Target, a HigA family antidote protein from Synechococcales (possibly one domain of it): MKTPELRDPATPGEGLDEEFLKPLGISAYKLCSETGLGQTQVGEIIKGRRRIADETDAALCKYLGLSRAYWRRMQISYDQRKKARKLRAIEDNIIPCAGPNLRKTKHELVGC

Starting binder, an antibody Fv with a heavy and a light chain: VH: EVQLVQSGAEVKKPGESLKISCKGSGYTSTFLAISWVRQMPGKGLEWMGFIDLIFDYTNYAPSFQGQVTISADKSISTAYLQWSSLKASDTAMYYCARGGVGIIKYKDDSWGQGTLVTVSS VL: DIQMTQSPSSLSASVGDRVTITCRASQSIDNYLAWYQQKPGKAPKLLIYAASKLQSGVPSRFSGSGSGTDFTLTISSLQPEDFATYYCQQSYDFIPTFGQGTKVEIK

Modelled complex:
Amino acid sequence: MKTPELRDPATPGEGLDEEFLKPLGISAYKLCSETGLGQTQVGEIIKGRRRIADETDAALCKYLGLSRAYWRRMQISYDQRKKARKLRAIEDNIIPCAGPNLRKTKHELVGC
Amino acid sequence: EVQLVQSGAEVKKPGESLKISCKGSGYTSTFLAISWVRQMPGKGLEWMGFIDLIFDYTNYAPSFQGQVTISADKSISTAYLQWSSLKASDTAMYYCARGGVGIIKYKDDSWGQGTLVTVSS
Amino acid sequence: DIQMTQSPSSLSASVGDRVTITCRASQSIDNYLAWYQQKPGKAPKLLIYAASKLQSGVPSRFSGSGSGTDFTLTISSLQPEDFATYYCQQSYDFIPTFGQGTKVEIK
Repeated sequence: MKTPELRDPATPGEGLDEEFLKPLGISAYKLCSETGLGQTQVGEIIKGRRRIADETDAALCKYLGLSRAYWRRMQISYDQRKKARKLRAIEDNIIPCAGPNLRKTKHELVGC
Repeated sequence: EVQLVQSGAEVKKPGESLKISCKGSGYTSTFLAISWVRQMPGKGLEWMGFIDLIFDYTNYAPSFQGQVTISADKSISTAYLQWSSLKASDTAMYYCARGGVGIIKYKDDSWGQGTLVTVSS
Repeated sequence: DIQMTQSPSSLSASVGDRVTITCRASQSIDNYLAWYQQKPGKAPKLLIYAASKLQSGVPSRFSGSGSGTDFTLTISSLQPEDFATYYCQQSYDFIPTFGQGTKVEIK
């Protein structure tokens, strides 16, 4: 359990609960009953302790009338935002192979 | 009930920057995503992109990627559409609309009144 | 991108006529289809969402049908205020797209 003071962005599951389920009056029980998702699974997602897999995304998207992959896209965005400094550090240590100076000499990309 | 109020009409010259706004009022902190739609004079509707204010997620139609910037300030319920360097071909009516993707159970039919942008030399 | 093709591009009709506008998606979009009405100088107004659900405040002469790739907007008895341009829009993927529009004119 986190004690947030300078808060991280909401997880997809926290957004699901706060911005969809609560305003629509949908209990976790009703969600599970109508989608077939497990109660433990949904509970862990809402608490931000479980990632949203493709199957869960599909069920939630159909149920809530959202475009397929809504939750997966938000998951990816959350993950990258949370790790922004680490990812930048990785990038800073790598020289591109396929940069703007890449030559195409046989209708193929010329690698490093 | 969500109402979207856009900033006023703009008359600009090519090369100038511009940022127009779309403010939600009268509501409810429930789910909000804002789309931007262009309508060139005498033409149809073109979806430009959206911002999901729950997750601060932005997506653009391919023809607008890199041409405009969509952003928001959640603390004042305001979305923005911005050009760094306007072209005459940017002359159009620009609408904001509530909703991004999906059928959207929250979809109130809430469109801003439009912002006319005129770019001429 | 999912292409939305409306038919016809324009039509002429009289008050009282039954009007049918079709919209076809380049791939299945389930029921993620909306219909909008736009009058000159005005913002679009949502008529139908989820392919067939009537938006609050829209007259019952408007109806939508279809799923998958083929969709229809029907106006059962055209009224003077219904002369406008109509657009379909898919929102199945993350790049919602509009059809090109159908202009409904008098006569």

Every structure here, and every verdict on binding, comes from computation and not from an experiment. Residues are numbered straight along each chain, not by an antibody scheme.

The site on the target is mostly helical. One part offers P12, G15, E19 and F20, another Y70, W71, R73, M74 and R81, and a loop from G65 to A69 runs between helices. In the starting design, the second heavy loop (H2) covers much of the helical surface: F55 packs on P12, G15, Y70, W71 and M74, while D56 pairs with R81. The third heavy loop (H3) and the light chain meet the G65–A69 loop, and light D30 forms a salt bridge with K62.

## Design 1: heavy D56A, light D30E and S91R

Would you say that swapping heavy D56A, light D30E and light S91R together is a gain or a loss for predicted binding? In the starting design, heavy D56 makes a salt bridge with the target's R81 and a backbone H-bond to it. Light D30 pairs with K62, and the backbone of light S91 bonds to S67.

Seemingly a loss, and a large one. The prediction no longer settles on a way of binding, so there are no new contacts to read. A likely contributor is heavy A56, which has no charge to offer R81, though three edits share the result. The starting design stays the working design.

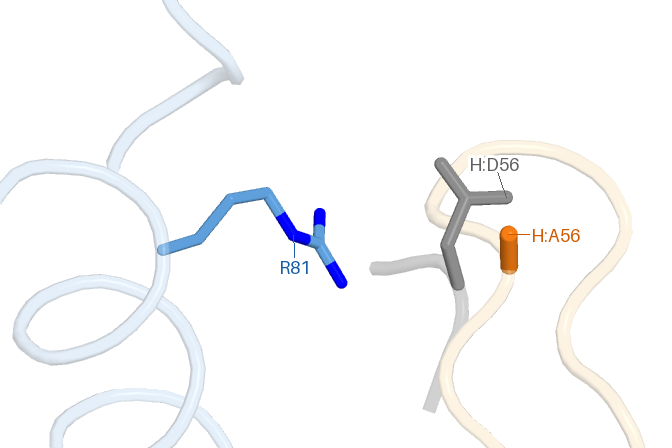
Heavy D56A laid onto the earlier design's pose, with the old side chain in gray, the new one in orange and the target's R81 in blue. Here and below, any dashes link polar atoms that lie close in one sampled model; some don't hold up in repeat predictions, and the text doesn't count them.

## Design 2: heavy D52E and I54L, light Y92L

Does combining heavy D52E, heavy I54L and light Y92L sacrifice predicted binding strength? Both heavy residues sit in H2, where D52 bonds to and packs on the target's Y70, and I54 packs on E19 and F20. Light Y92, in the third light loop (L3), bonds to S67 through its backbone.

Yes, a great deal of strength is sacrificed in the prediction. Again no trustworthy pose emerges. D52E keeps its charge and I54L stays greasy, so the contacts don't explain the result, and no single edit can be blamed. The working design is unchanged.

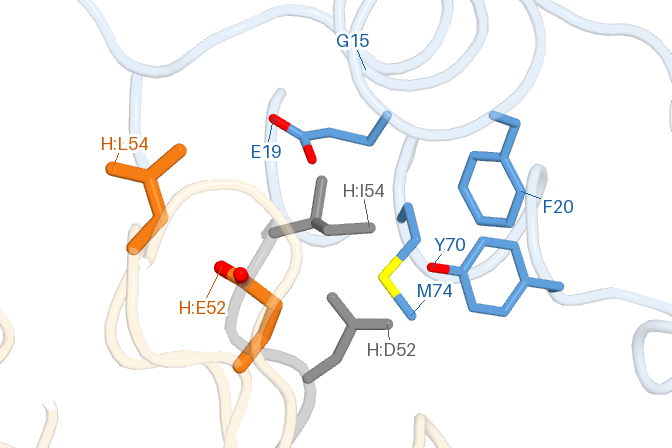
Heavy I54L and D52E laid onto the earlier design's pose, with the target's G15, E19, F20, Y70 and M74.

## Design 3: heavy D56S and K105F

How is predicted binding affected by heavy D56S with heavy K105F? D56 is the H2 partner of the target's R81. K105, in H3, has no lasting contact with the target.

Negatively, and by a wide margin. The model can't place this binder with confidence. Serine is polar but uncharged, so losing the charge opposite R81 may again contribute, but K105F could matter just as much. Neither edit is kept.

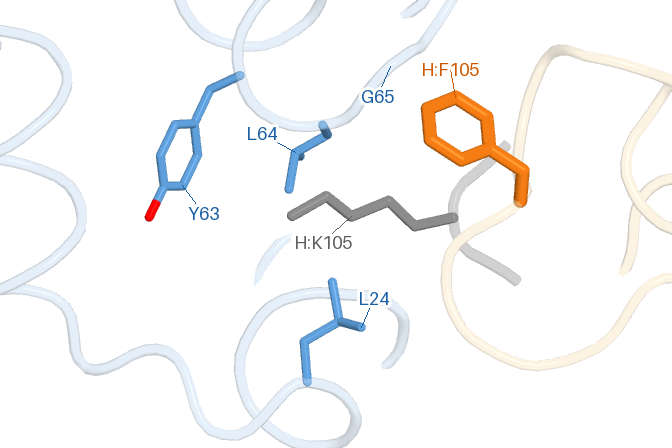
Heavy K105F, with the target's L24, Y63, L64 and G65.

## Design 4: heavy S29G, D52N and D56T

Does the trio of heavy S29G, D52N and D56T do anything to predicted binding at all? S29, in the first heavy loop (H1), only grazes the target's E19. D52 bonds to Y70, and D56 holds R81.

Yes, it weakens it severely, and the binding pose is lost. Two acidic side chains become neutral here, which plausibly costs attraction to the basic R81, at least at position 56. The starting design remains the one to build on.

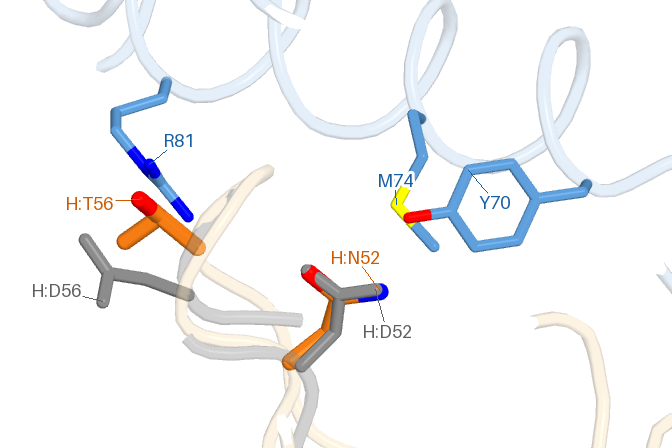
Heavy D52N and D56T laid onto the earlier design's pose, with the target's Y70, M74 and R81.

## Design 5: heavy I54F and I104G, light Y92W

Is the set of heavy I54F, heavy I104G and light Y92W a gain or a loss for predicted binding, in your view? I54 packs on the target's E19 and F20. I104, in H3, makes a backbone-to-backbone H-bond with G65, and light Y92 bonds to S67 through its backbone.

Seemingly a gain, and a plain one. F54 now packs on A10, E14, G15, E18 and E19. G104 bonds to S67 through its backbone, while its neighbor K105 takes up the bond with G65. Light W92 packs on R68 and shares a backbone-to-backbone bond with it. Heavy Y57 loses its contacts with R73, and G102 its bond to S67. The larger aromatic side chains probably cover more of the target, though the edits aren't separated. All three carry forward.

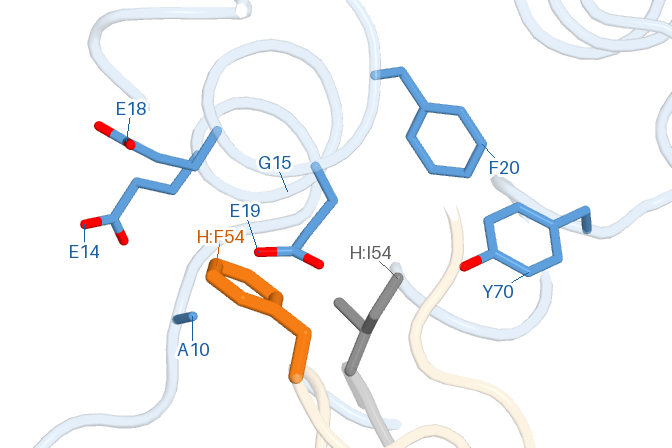
Heavy I54F, with the target's A10, E14, G15, E18, E19, F20 and Y70.

## Design 6: heavy K105Q, light I95T

Does heavy K105Q with light I95T sacrifice predicted binding strength? K105 now packs on the target's G65 and bonds with it, backbone to backbone. Light I95, in L3, has no steady contact.

No, predicted strength improves plainly. Q105 keeps both contacts with G65, and T95 still touches nothing steadily. Elsewhere, heavy Y57 regains an H-bond to R73, and light F94 packs on S67. The edited residues' own contacts don't explain the gain. Both edits join the working design.

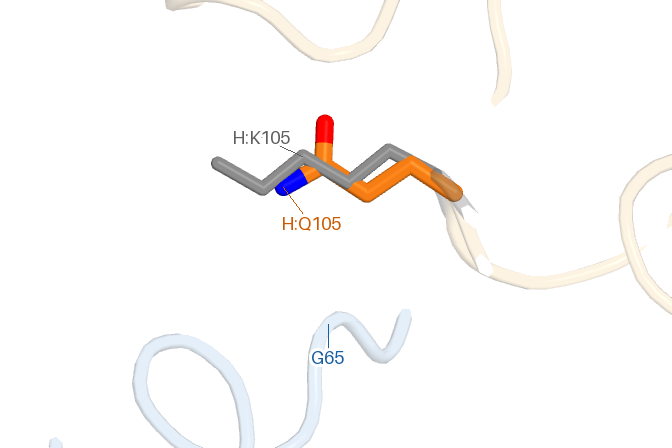
Heavy K105Q, with the target's G65.

## Design 7: heavy D52Y and D56N, light F94D

How is predicted binding affected by heavy D52Y, heavy D56N and light F94D? In the working design D52 bonds to the target's Y70, and D56 bonds to R81 through its backbone. Light F94, in L3, packs on S67, Y70 and R73.

Negatively, to a plain degree. Y52 packs on Y70 and M74 and bonds to R73, and N56 keeps its backbone bond to R81. Light D94 gains a salt bridge with R73 but no longer packs on S67 or Y70. One charge pair may not repay the lost aromatic packing, although the other two edits cloud the picture. None of the three is kept.

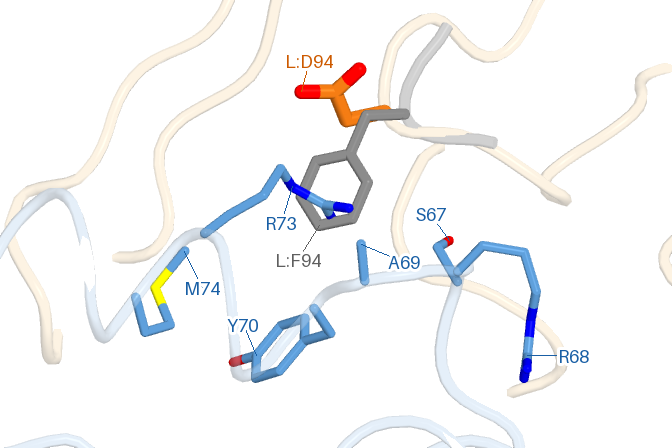
Light F94D, with the target's S67, R68, A69, Y70, R73 and M74.

## Design 8: heavy D109A, light P96A

Does heavy D109A with light P96A do anything to predicted binding at all? Both residues sit in third loops, D109 in H3 and P96 in L3, and neither has a steady contact with the target.

Not really; the prediction is about neutral. The new alanines touch nothing steadily either. Heavy I103 gains backbone bonds with S67, while light D93 loses its own and heavy F54 stops packing on E18. Little change is what one might expect from residues away from the contacts. The working design stays without these edits.

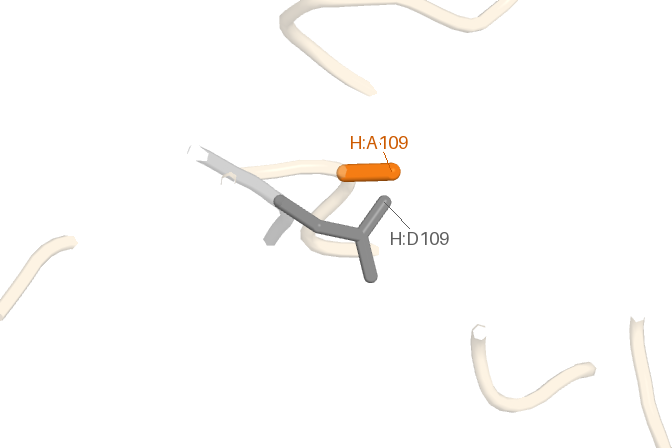
Heavy D109A, with no target residue close enough to be drawn.

## Design 9: heavy F54W and Y106H, light N31S

Would you count heavy F54W, heavy Y106H and light N31S as a gain or a loss for predicted binding? F54 packs on the target's A10, E14, G15, E18 and E19. Y106, in H3, brushes L64 and G65, and light N31 has no steady contact.

Seemingly a loss, and a large one, with no reliable pose left. Tryptophan is aromatic too, but bulkier, so it may not fit where phenylalanine does. That remains a guess while three edits travel together. The working design stands.

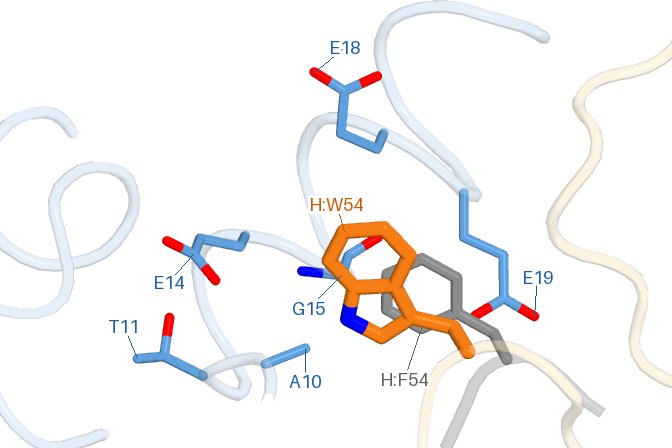
Heavy F54W, with the target's A10, T11, E14, G15, E18 and E19.

## Design 10: heavy L32Y and Y57W, light Y32I

Does the combination of heavy L32Y, heavy Y57W and light Y32I sacrifice predicted binding strength? Heavy L32 lightly touches the target's E19. Heavy Y57 bonds to R73 and packs on R73, M74 and S77. Light Y32 packs on G65 and L66, and its side chain bonds to the backbone of L66.

Yes, heavily, and the predicted pose falls apart. Light I32 can't make a side-chain H-bond, which is one likely cost among several. All three edits are dropped.

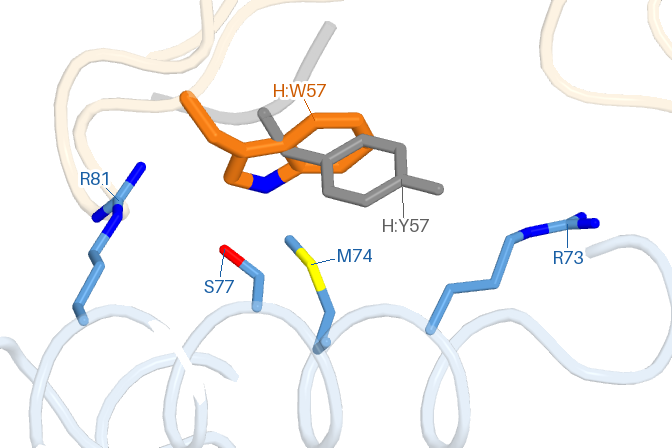
Heavy Y57W, with the target's R73, M74, S77 and R81.

## Design 11: heavy N59H and Y106H, light P96A

How is predicted binding affected by heavy N59H, heavy Y106H and light P96A? N59, near the end of H2, just reaches the target's R73. Y106 brushes L64 and G65, and light P96 has no steady contact.

Positively, by a plain step. H59 still only grazes R73, H106 lightly meets L64, G65 and L66, and light A96 touches nothing steadily. Light D93 even loses its backbone bond to S67, so the contacts don't explain the gain. Y106H was also in design 9, so it is unlikely to have caused that collapse alone. All three edits carry forward.

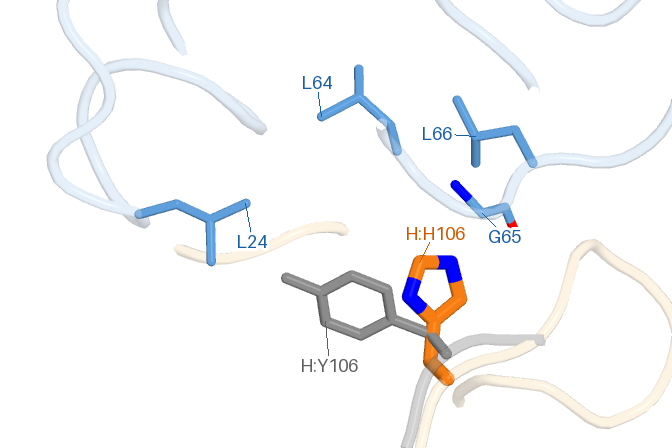
Heavy Y106H, with the target's L24, L64, G65 and L66.

## Design 12: heavy T30L and F55L, light W92L

Does changing heavy T30L, heavy F55L and light W92L do anything to predicted binding at all? T30, in H1, packs on the target's P23. F55 packs on A10, P12, G15, Y70, W71 and M74, and light W92 packs on R68.

Yes, it weakens it greatly. L30 does reach further, onto F20, P23 and L24, and light L92 keeps its contacts with R68. L55, however, no longer packs on P12, Y70 or W71. Losing an aromatic ring beside Y70 and W71 is a plausible cause, if not a proven one. The working design is unchanged.

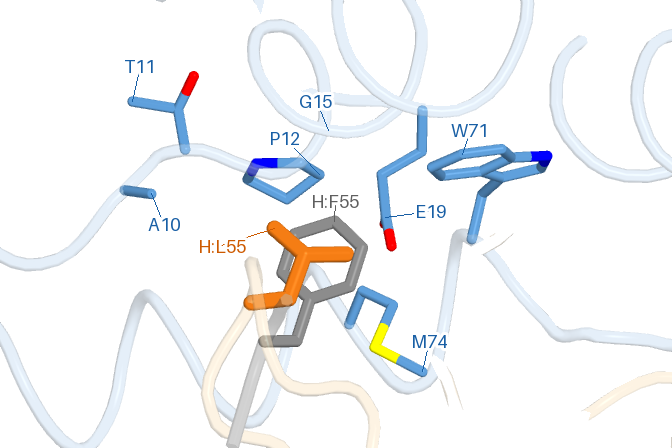
Heavy F55L, with the target's A10, T11, P12, G15, E19, W71 and M74.

## Design 13: heavy I103R and G104I

Is heavy I103R with heavy G104I a gain or a loss for predicted binding, would you say? These are neighbors in H3. I103 packs on the target's Y70, and G104 bonds to S67 through its backbone.

Seemingly a loss, and a large one. R103 packs on L66 instead of Y70, and both R103 and I104 now form backbone bonds with G65, where Q105 loses its own. Trading a greasy side chain for a charged one probably costs packing on Y70, but the whole loop's contacts shift too. Neither edit is kept.

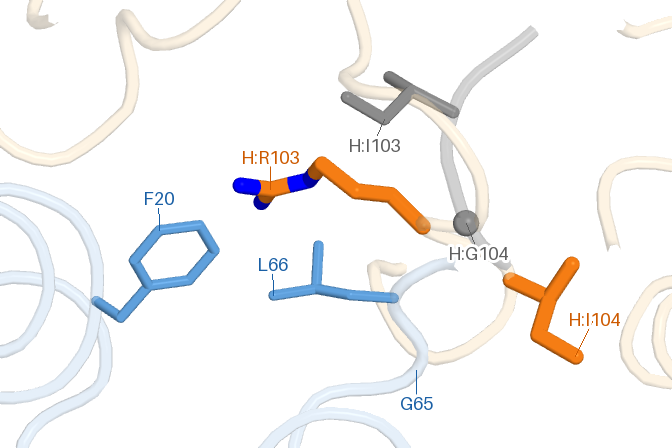
Heavy I103R and G104I, with the old binder laid onto the new pose and the target's F20, G65 and L66.

## Design 14: heavy F54P and F55L, light D30N

Does putting heavy F54P, heavy F55L and light D30N together sacrifice predicted binding strength? F54 and F55 are the H2 pair that spreads over the target from A10 to E19 and across to Y70, W71 and M74. Light D30 makes the salt bridge with K62.

Yes, a large share of it, and no dependable pose remains. Both aromatic rings are gone, and asparagine has no charge for K62, so any of the three losses could contribute. The working design holds.

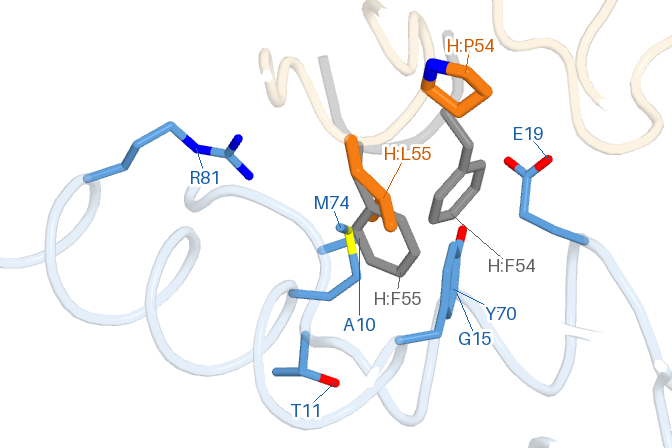
Heavy F55L and F54P, with the target's A10, T11, G15, E19, Y70, M74 and R81.

## Design 15: heavy Y57F, light S91N

How is predicted binding affected by heavy Y57F with light S91N? Y57 packs on the target's R73, M74 and S77. Light S91 bonds to S67 through its backbone.

Negatively, to a plain degree. F57 packs only on M74, while light N91 keeps the backbone bond. The lost hydroxyl may leave the ring less suited to its polar neighbors, though S91N could also play a part. Neither edit is adopted.

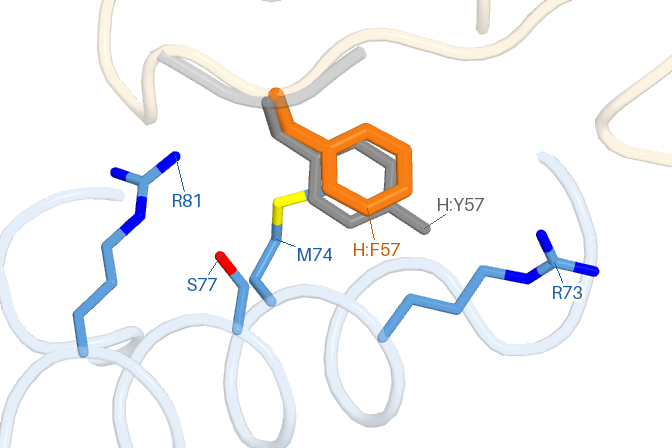
Heavy Y57F, with the target's R73, M74, S77 and R81.

## The design that comes out best

The working design from design 11 is the overall best, and it is predicted to be far better than the start. It carries heavy I54F, N59H, I104G, K105Q and Y106H, and light Y92W, I95T and P96A: VH: EVQLVQSGAEVKKPGESLKISCKGSGYTSTFLAISWVRQMPGKGLEWMGFIDLFFDYTHYAPSFQGQVTISADKSISTAYLQWSSLKASDTAMYYCARGGVGIGQHKDDSWGQGTLVTVSS VL: DIQMTQSPSSLSASVGDRVTITCRASQSIDNYLAWYQQKPGKAPKLLIYAASKLQSGVPSRFSGSGSGTDFTLTISSLQPEDFATYYCQQSWDFTATFGQGTKVEIK

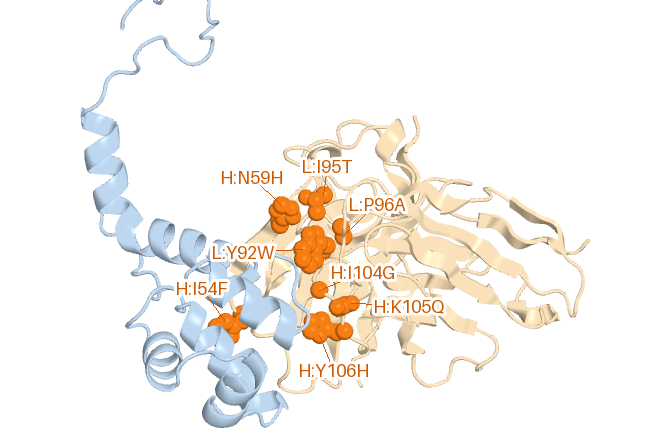
The whole final complex, with the target in pale blue, the binder in pale orange and the side chains that differ from the start as orange spheres.

## What this target wants from a binder

No edit was tried alone, so these lessons are leanings in the predictions.

The predictions favor aromatic rings in H2. Phenylalanine at heavy 54 arrives with a gain, while leucine, tryptophan and proline there all appear in losing designs. Heavy F55 covers Y70, W71 and M74, and leucine fails there twice. Tyrosine at heavy 57 looks better than phenylalanine or tryptophan.

Keep the acids at heavy 52 and 56, near Y70 and R81. Every replacement tried at either one loses, always in company. In H3, a greasy residue at 103, glycine at 104 and glutamine at 105 suit the stretch around G65, S67 and Y70.

On the light chain, keep D30 for K62, Y32 for the backbone around L66, and F94 for packing. S91 serves through its backbone, and tryptophan at 92 lies well against R68. The safest places to experiment seem to be those with little contact, such as heavy 109 and light 96. What to avoid is giving up H2's rings or acids, or putting a charge at heavy 103 or light 94.